Interviewer: The target is an archaeal TfoX N-terminal domain-containing protein, or possibly one domain of it.

Target sequence: MILDQRAISLADLGLAVDILSDVKAKKMFGANAFAHQNKVFCMVAKTGEMVFKFDVQEVYDRMVTDFEAKPWSPTKRSFGNWLELPKTYCDDQDIILEWAALAHGSI

The starting minibinder, 89 residues long: MKLIEIAKKVFKKELPKEIYEKIEFVDSDEEEGEVRLAYKNILFDVSKKGLKAYLLKKSGDLDLILEEKVEGEDYFKKIAKILKKFLSQ

What is the site like?

Designer: It mixes greasy and positively charged side chains. The target's strands supply Met28, Trp82 and several lysines, and its loops supply Phe29, Lys46 and the stretch from Pro74 to Asn81. All structures and binding effects here are computed, not measured. Changes are always to the binder, and each mutant is compared with the working design, the best so far.

Interviewer: Leu62, on the binder's fifth strand, rests against the target's Met28. What happens to binding with lysine in place of Leu62?

Designer: It probably deteriorates sharply, and no reliable bound arrangement emerges. A charged side chain is likely a poor partner for greasy methionine. Leucine stays.

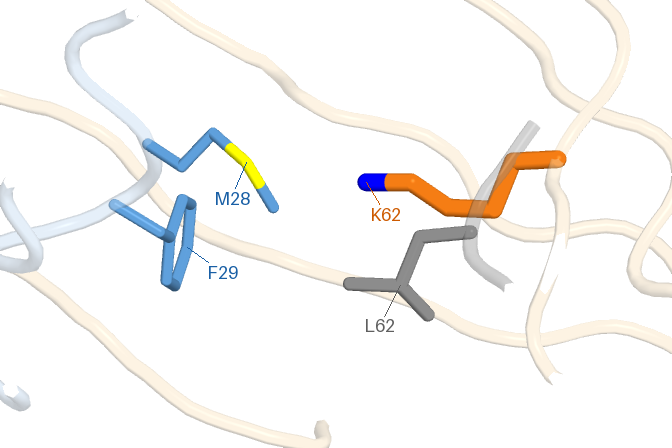
Lysine in place of Leu62 near Met28 and Phe29, with the old side chain gray, the new one orange and target residues blue. Here and below, any dashes link polar atoms that lie close in one sampled model; the text goes by what most predictions agree on, which may be fewer bonds.

Interviewer: Next door, Asp61 forms salt bridges with the target's Lys39 and Lys53, though it also lies near the target's Asp55. With tyrosine in place of Asp61, does the mutant bind less or more avidly?

Designer: Far less avidly, the prediction says, with no trustworthy pose. Pairing with the lysines apparently matters more than escaping the like charge, and tyrosine's bulk may also hurt. Aspartate stays.

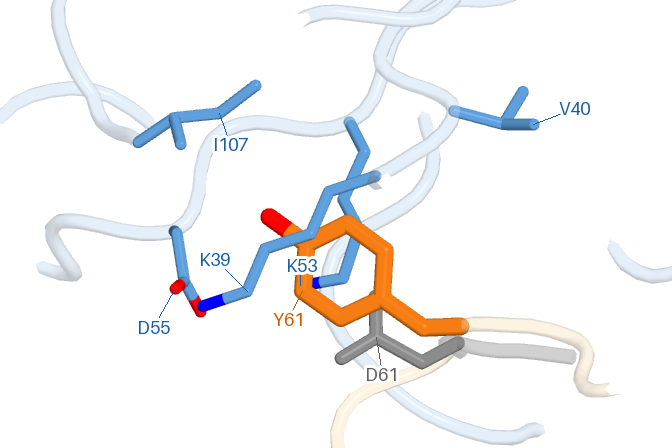
Tyrosine in place of Asp61, with the target's Lys39, Lys53 and Asp55.

Interviewer: On the same strand, Gly60 makes a backbone hydrogen bond to the target's Trp82. Isoleucine in place of Gly60: keep or toss?

Designer: Toss; predicted binding worsens greatly, and the binder finds no convincing placement. Glycine lets a backbone approach closely, and a branched side chain probably has no room here.

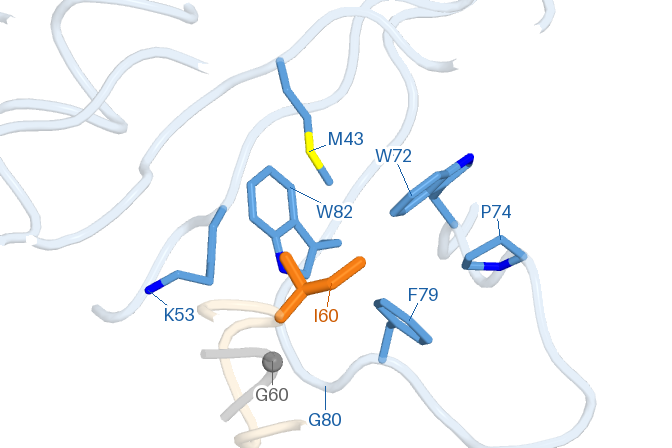
Isoleucine in place of Gly60, laid onto the earlier pose, near the target's Trp72, Phe79 and Trp82.

Interviewer: Leu43, on the third strand, lies against the target's Phe29 and Phe79. With aspartate in place of Leu43, is binding tightened or loosened?

Designer: Seemingly neither, as modelled. Aspartate still touches Phe29 and trades Phe79 for a salt bridge with the target's Arg77. The gain may offset the loss, so the working design keeps leucine.

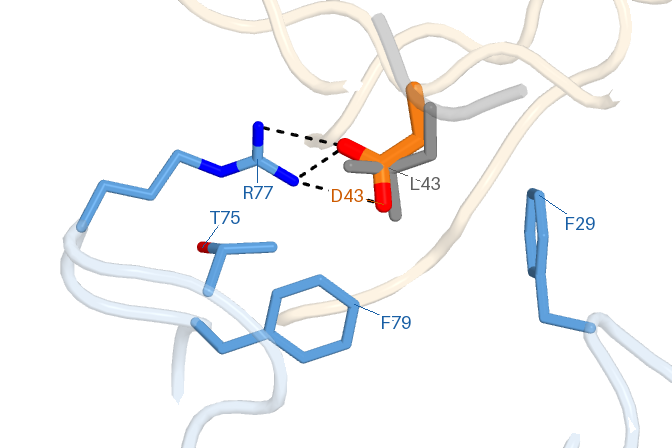
Aspartate in place of Leu43, with the target's Phe29, Arg77 and Phe79.

Interviewer: Arg36, on the second strand, touches the target's Phe29 and Gly30 and sits near its Lys46. Ser59, in a loop, bonds through its backbone to the target's Asn81. How does affinity compare with asparagine in place of both Arg36 and Ser59?

Designer: The mutant is predicted to outperform the working design, and replaces it. Asn36 keeps Phe29, Asn59 keeps the backbone pairing with Asn81, and the binder's Val26 now reaches Phe29. Removing a positive charge near Lys46 plausibly helps, but neither change can be credited alone.

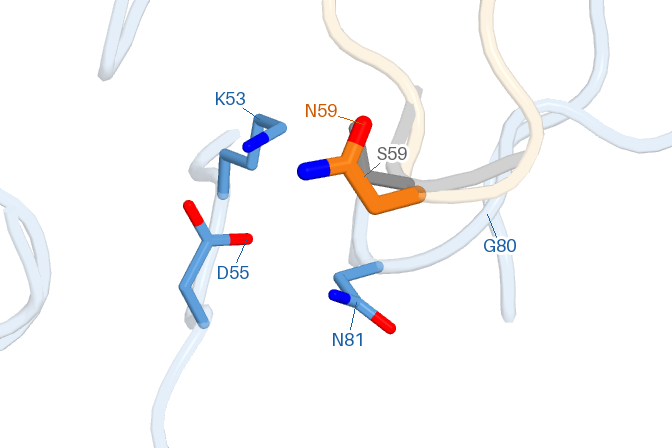
Asparagine in place of Ser59, with the target's Lys53, Asp55, Gly80 and Asn81.

Interviewer: Lys40, in a loop, makes a backbone hydrogen bond to the target's Arg77, while Phe11 in the first helix and Lys57 on the fourth strand make no lasting contact. What happens with glycine in place of Lys40, tyrosine in place of Phe11 and arginine in place of Lys57?

Designer: Binding probably improves, and all three are carried forward. Gly40 only grazes Arg77 and the other two still stay off the target, so the contacts don't explain it. Shedding a positive charge near Arg77 is one possibility.

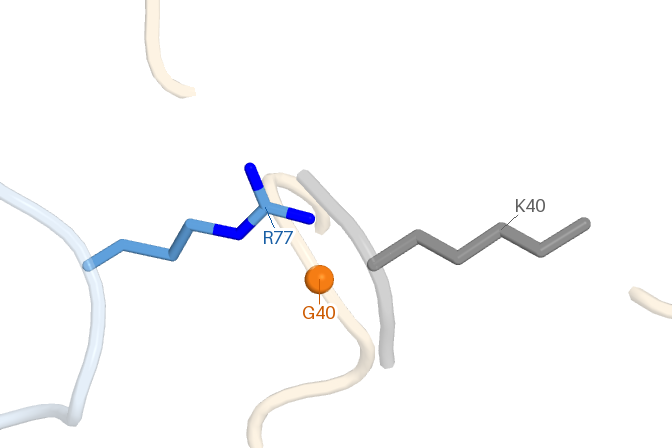
Glycine in place of Lys40, beside the target's Arg77.

Interviewer: In that loop, Asn41 just brushes the target's Arg77. With proline in place of Asn41, is binding less or more avid?

Designer: More avid, by prediction, so this becomes the working design. Proline settles against Arg77, as does the binder's Leu56, and Gly40 recovers the backbone hydrogen bond to it. A nonpolar side chain may suit arginine's long hydrocarbon stem.

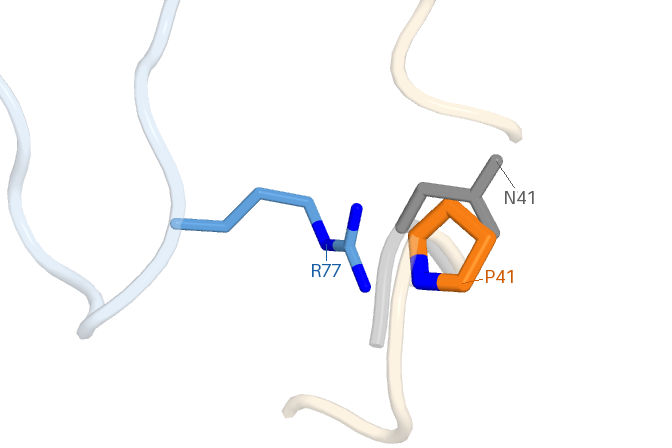
Proline in place of Asn41, beside the target's Arg77.

Interviewer: Val26, on the first strand, touches the target's Phe29, and Leu56, on the fourth, its Arg77 and Phe79. Leucine in place of Val26 with phenylalanine in place of Leu56: keep or toss?

Designer: Toss; computed binding is much worse. Leu26 adds the target's Thr75, and Phe56 swaps Arg77 for Trp82. But the binder's Ser28 loses its hydrogen bond to Lys46, Asn59 its backbone pairing with Asn81, and Asp61 its bridge to Lys39. Extra bulk at either position may push the binder out of register.

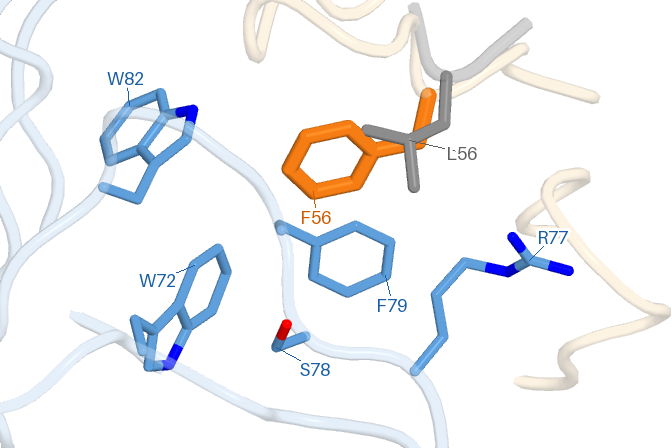
Phenylalanine in place of Leu56, near the target's Arg77, Phe79 and Trp82.

Interviewer: Asp27, on the first strand, forms a salt bridge with the target's Lys46. Asp45, on the third, hydrogen-bonds to the backbone of its Phe29, and Asn59 pairs with its Asn81. Do proline in place of Asp27, glutamine in place of Asp45 and serine in place of Asn59 tighten or loosen binding?

Designer: They loosen it considerably, by the look of the prediction, and are dropped. Ser59 holds on to Asn81, but Pro27 cannot bridge to Lys46, Gln45 loses the hydrogen bond, and the binder's Ser28 lets go of Lys46. New salt bridges from the binder's Asp29 apparently fail to compensate.

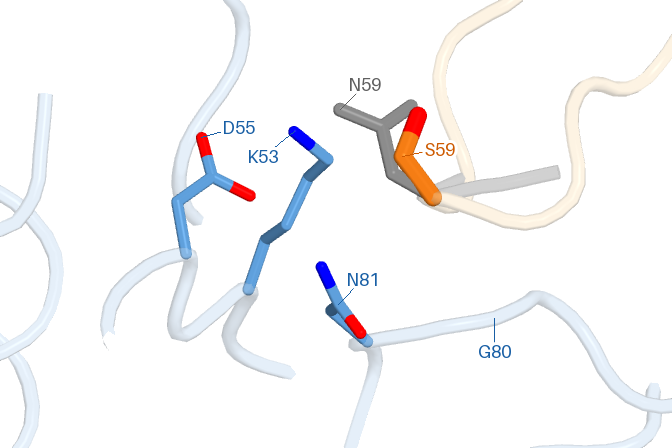
Serine in place of Asn59, with the target's Lys53, Asp55, Gly80 and Asn81.

Interviewer: Phe44, on the third strand, hardly meets the target's Phe29. How does affinity compare with leucine in place of Phe44?

Designer: Predicted affinity closely matches the working design's, so phenylalanine stays. Leucine is just as marginal a contact, probably because this position faces the binder's own core.

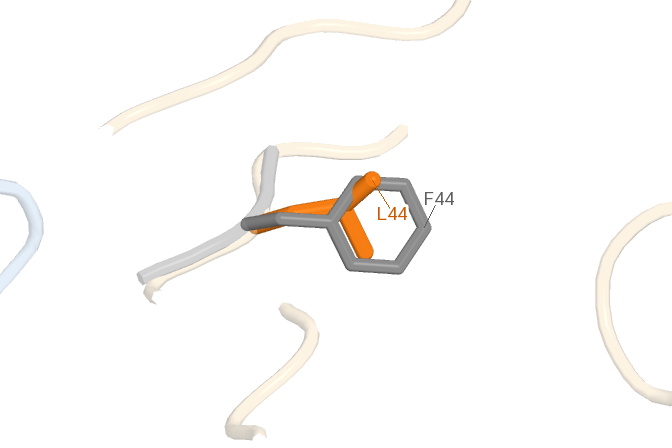
Leucine in place of Phe44, with no target residue close enough to draw.

Interviewer: Leu37, on the second strand, also only skims the target's Phe29, and Leu83, in the third helix, has no regular contact. What happens with isoleucine in place of both Leu37 and Leu83, plus methionine in place of Phe44?

Designer: Binding probably stays level, and none is adopted. The new residues remain as remote as the old, though the binder's Ala38 slips off the target's Thr75. These conservative swaps seem to matter little.

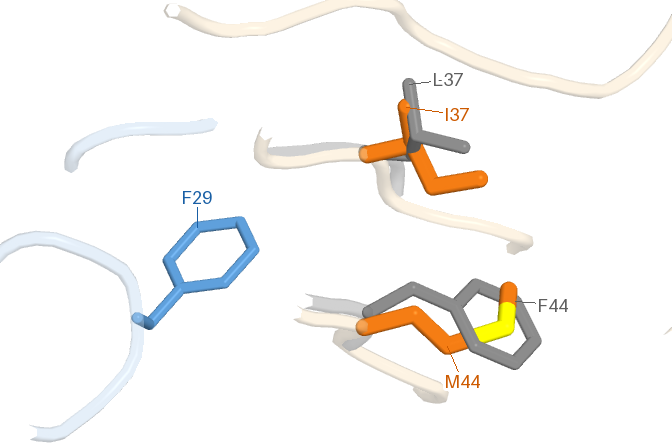
Isoleucine in place of Leu37 and methionine in place of Phe44, with the target's Phe29.

Interviewer: Among the loops, Glu32 has no stable partner and Pro41 leans on the target's Arg77. With aspartate in place of Glu32 and isoleucine in place of Pro41, is binding less or more avid?

Designer: About equally avid, in the model, so the working design stands. Asp32 gains a salt bridge with the target's Lys27, while the binder's Leu56 leaves Arg77. Ile41 still lies against Arg77, suggesting proline's ring isn't essential, though the two changes could mask each other.

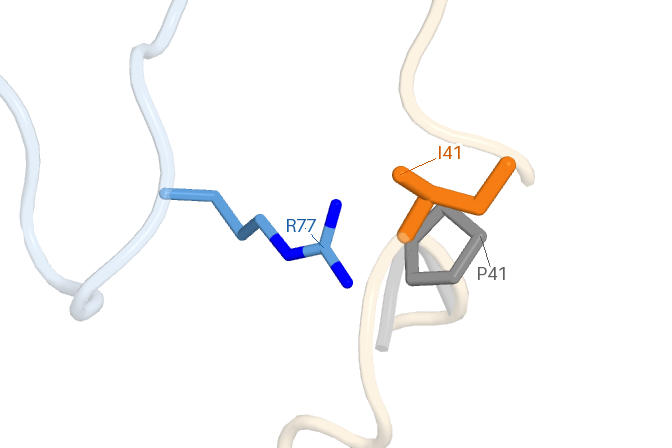
Isoleucine in place of Pro41, beside the target's Arg77.

Interviewer: Asp27 bridges to the target's Lys46. Asp29, on the same strand, grazes its Lys27 and Lys46, and Glu34, on the second, grazes its Gly30. Leucine in place of Asp27, asparagine in place of Asp29 and proline in place of Glu34: keep or toss?

Designer: Toss; expected binding worsens drastically, with no dependable pose. Three negative charges vanish beside a lysine-bearing surface, and proline may disrupt the strand. Either could be responsible.

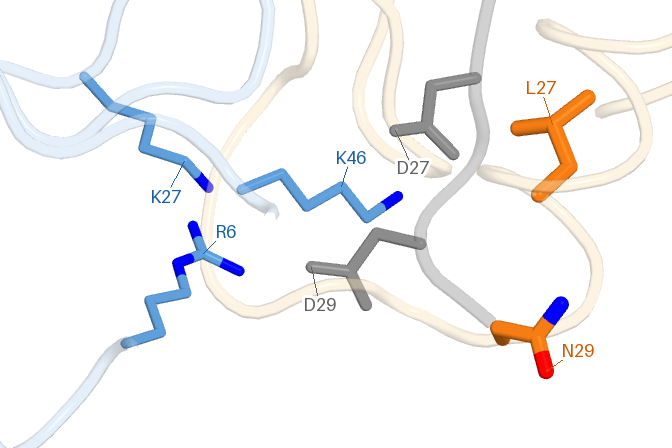
Leucine in place of Asp27 and asparagine in place of Asp29, laid onto the earlier pose, with the target's Arg6, Lys27 and Lys46.

Interviewer: On the first strand, Glu24 lies along the target's Thr75 and Lys76, hydrogen-bonding to the latter's backbone, and Ser28's backbone bonds to its Lys46. Asp45 bonds to its Phe29 backbone. Do aspartate in place of Glu24, valine in place of Ser28 and isoleucine in place of Asp45 tighten or loosen binding?

Designer: They loosen it greatly, as computed, and are discarded. Val28 keeps its backbone bond, but Asp24 loses Thr75 and Lys76, and Ile45 touches Phe29 without a hydrogen bond. The lost bonds are likely culprits, though the blame can't be divided.

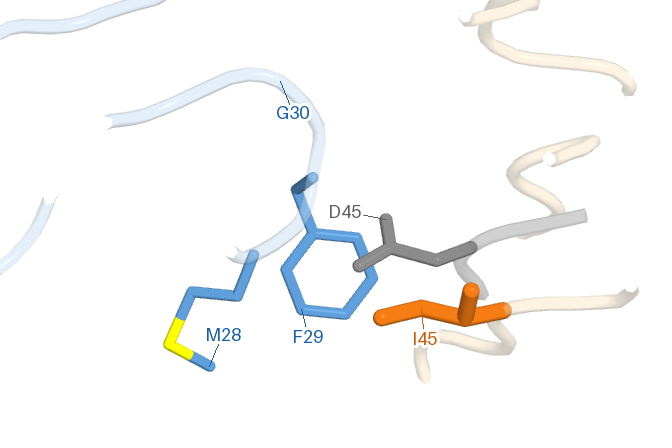
Isoleucine in place of Asp45, with the target's Met28, Phe29 and Gly30.

Interviewer: Take that contact with the target's Thr75 and Lys76 on its own. How does affinity compare with serine in place of Glu24?

Designer: It is predicted to fall short, so glutamate stays. Serine makes no sustained contact, and the binder's Ala38 loses Thr75 too. Since aspartate also misses these partners despite its charge, glutamate's reach seems to matter.

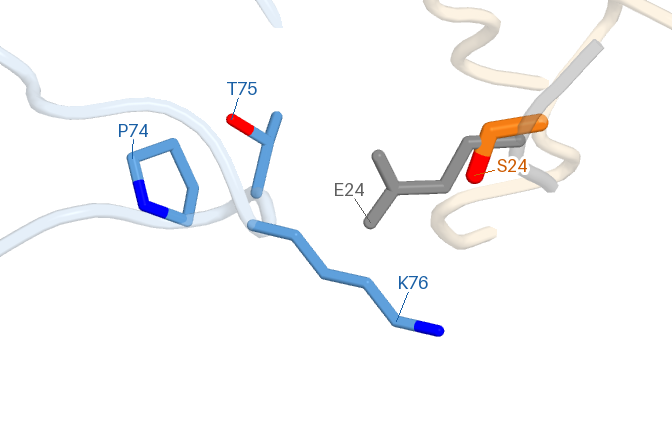
Serine in place of Glu24, with the target's Pro74, Thr75 and Lys76.

Interviewer: Glu30, in a loop, has no steady partner, while Leu56 touches the target's Arg77 and Phe79. What happens with aspartate in place of Glu30 and alanine in place of Leu56?

Designer: Binding probably deteriorates badly, and neither is kept. Asp30 stays unengaged. Ala56 retains Phe79 but loses Arg77, and the backbone bonds from the binder's Gly40 and Ser28 disappear. With phenylalanine also faring poorly, leucine may be the size that fits, although each came with another change.

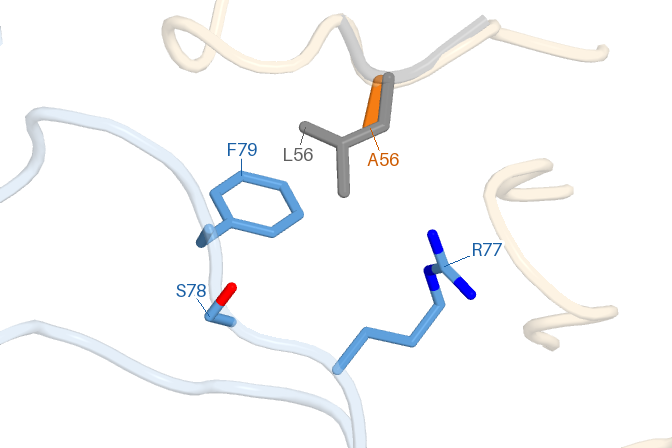
Alanine in place of Leu56, with the target's Arg77, Ser78 and Phe79.

Interviewer: Which design comes out best overall?

Designer: The one carrying Tyr11, Asn36, Gly40, Pro41, Arg57 and Asn59. It is predicted to bind far better than the start, with a confidently modelled interface.

Its sequence: MKLIEIAKKVYKKELPKEIYEKIEFVDSDEEEGEVNLAYGPILFDVSKKGLKAYLLRKNGDLDLILEEKVEGEDYFKKIAKILKKFLSQ

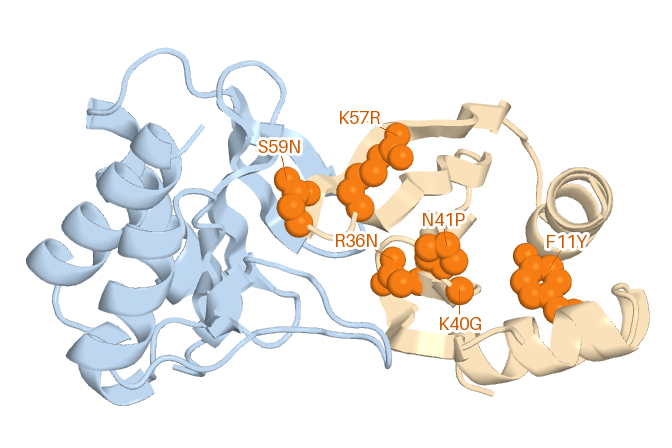
The final complex, with the target pale blue, the binder pale orange and side chains that differ from the start as orange spheres.

Interviewer: So what does this target want from a binder?

Designer: The predictions most clearly favor the binder's Gly60, Asp61 and Leu62: no side chain beside the target's Trp82, an acid for its Lys39 and Lys53, and a greasy partner for its Met28. They also favor the long Glu24 reaching the Lys76 backbone, and a nonpolar residue such as proline at binder position 41 against Arg77.

Less certainly, since these come from combined changes, they favor the binder's Asp27 by Lys46, Asp45 bonded to the Phe29 backbone, and the medium-sized Leu56 over Arg77 and Phe79. Binder positions 37, 43 and 44 look more forgiving. What they disfavor is bulk at position 60, charge at 62, a shorter side chain at 24, and stripping acids from beside the target's lysines.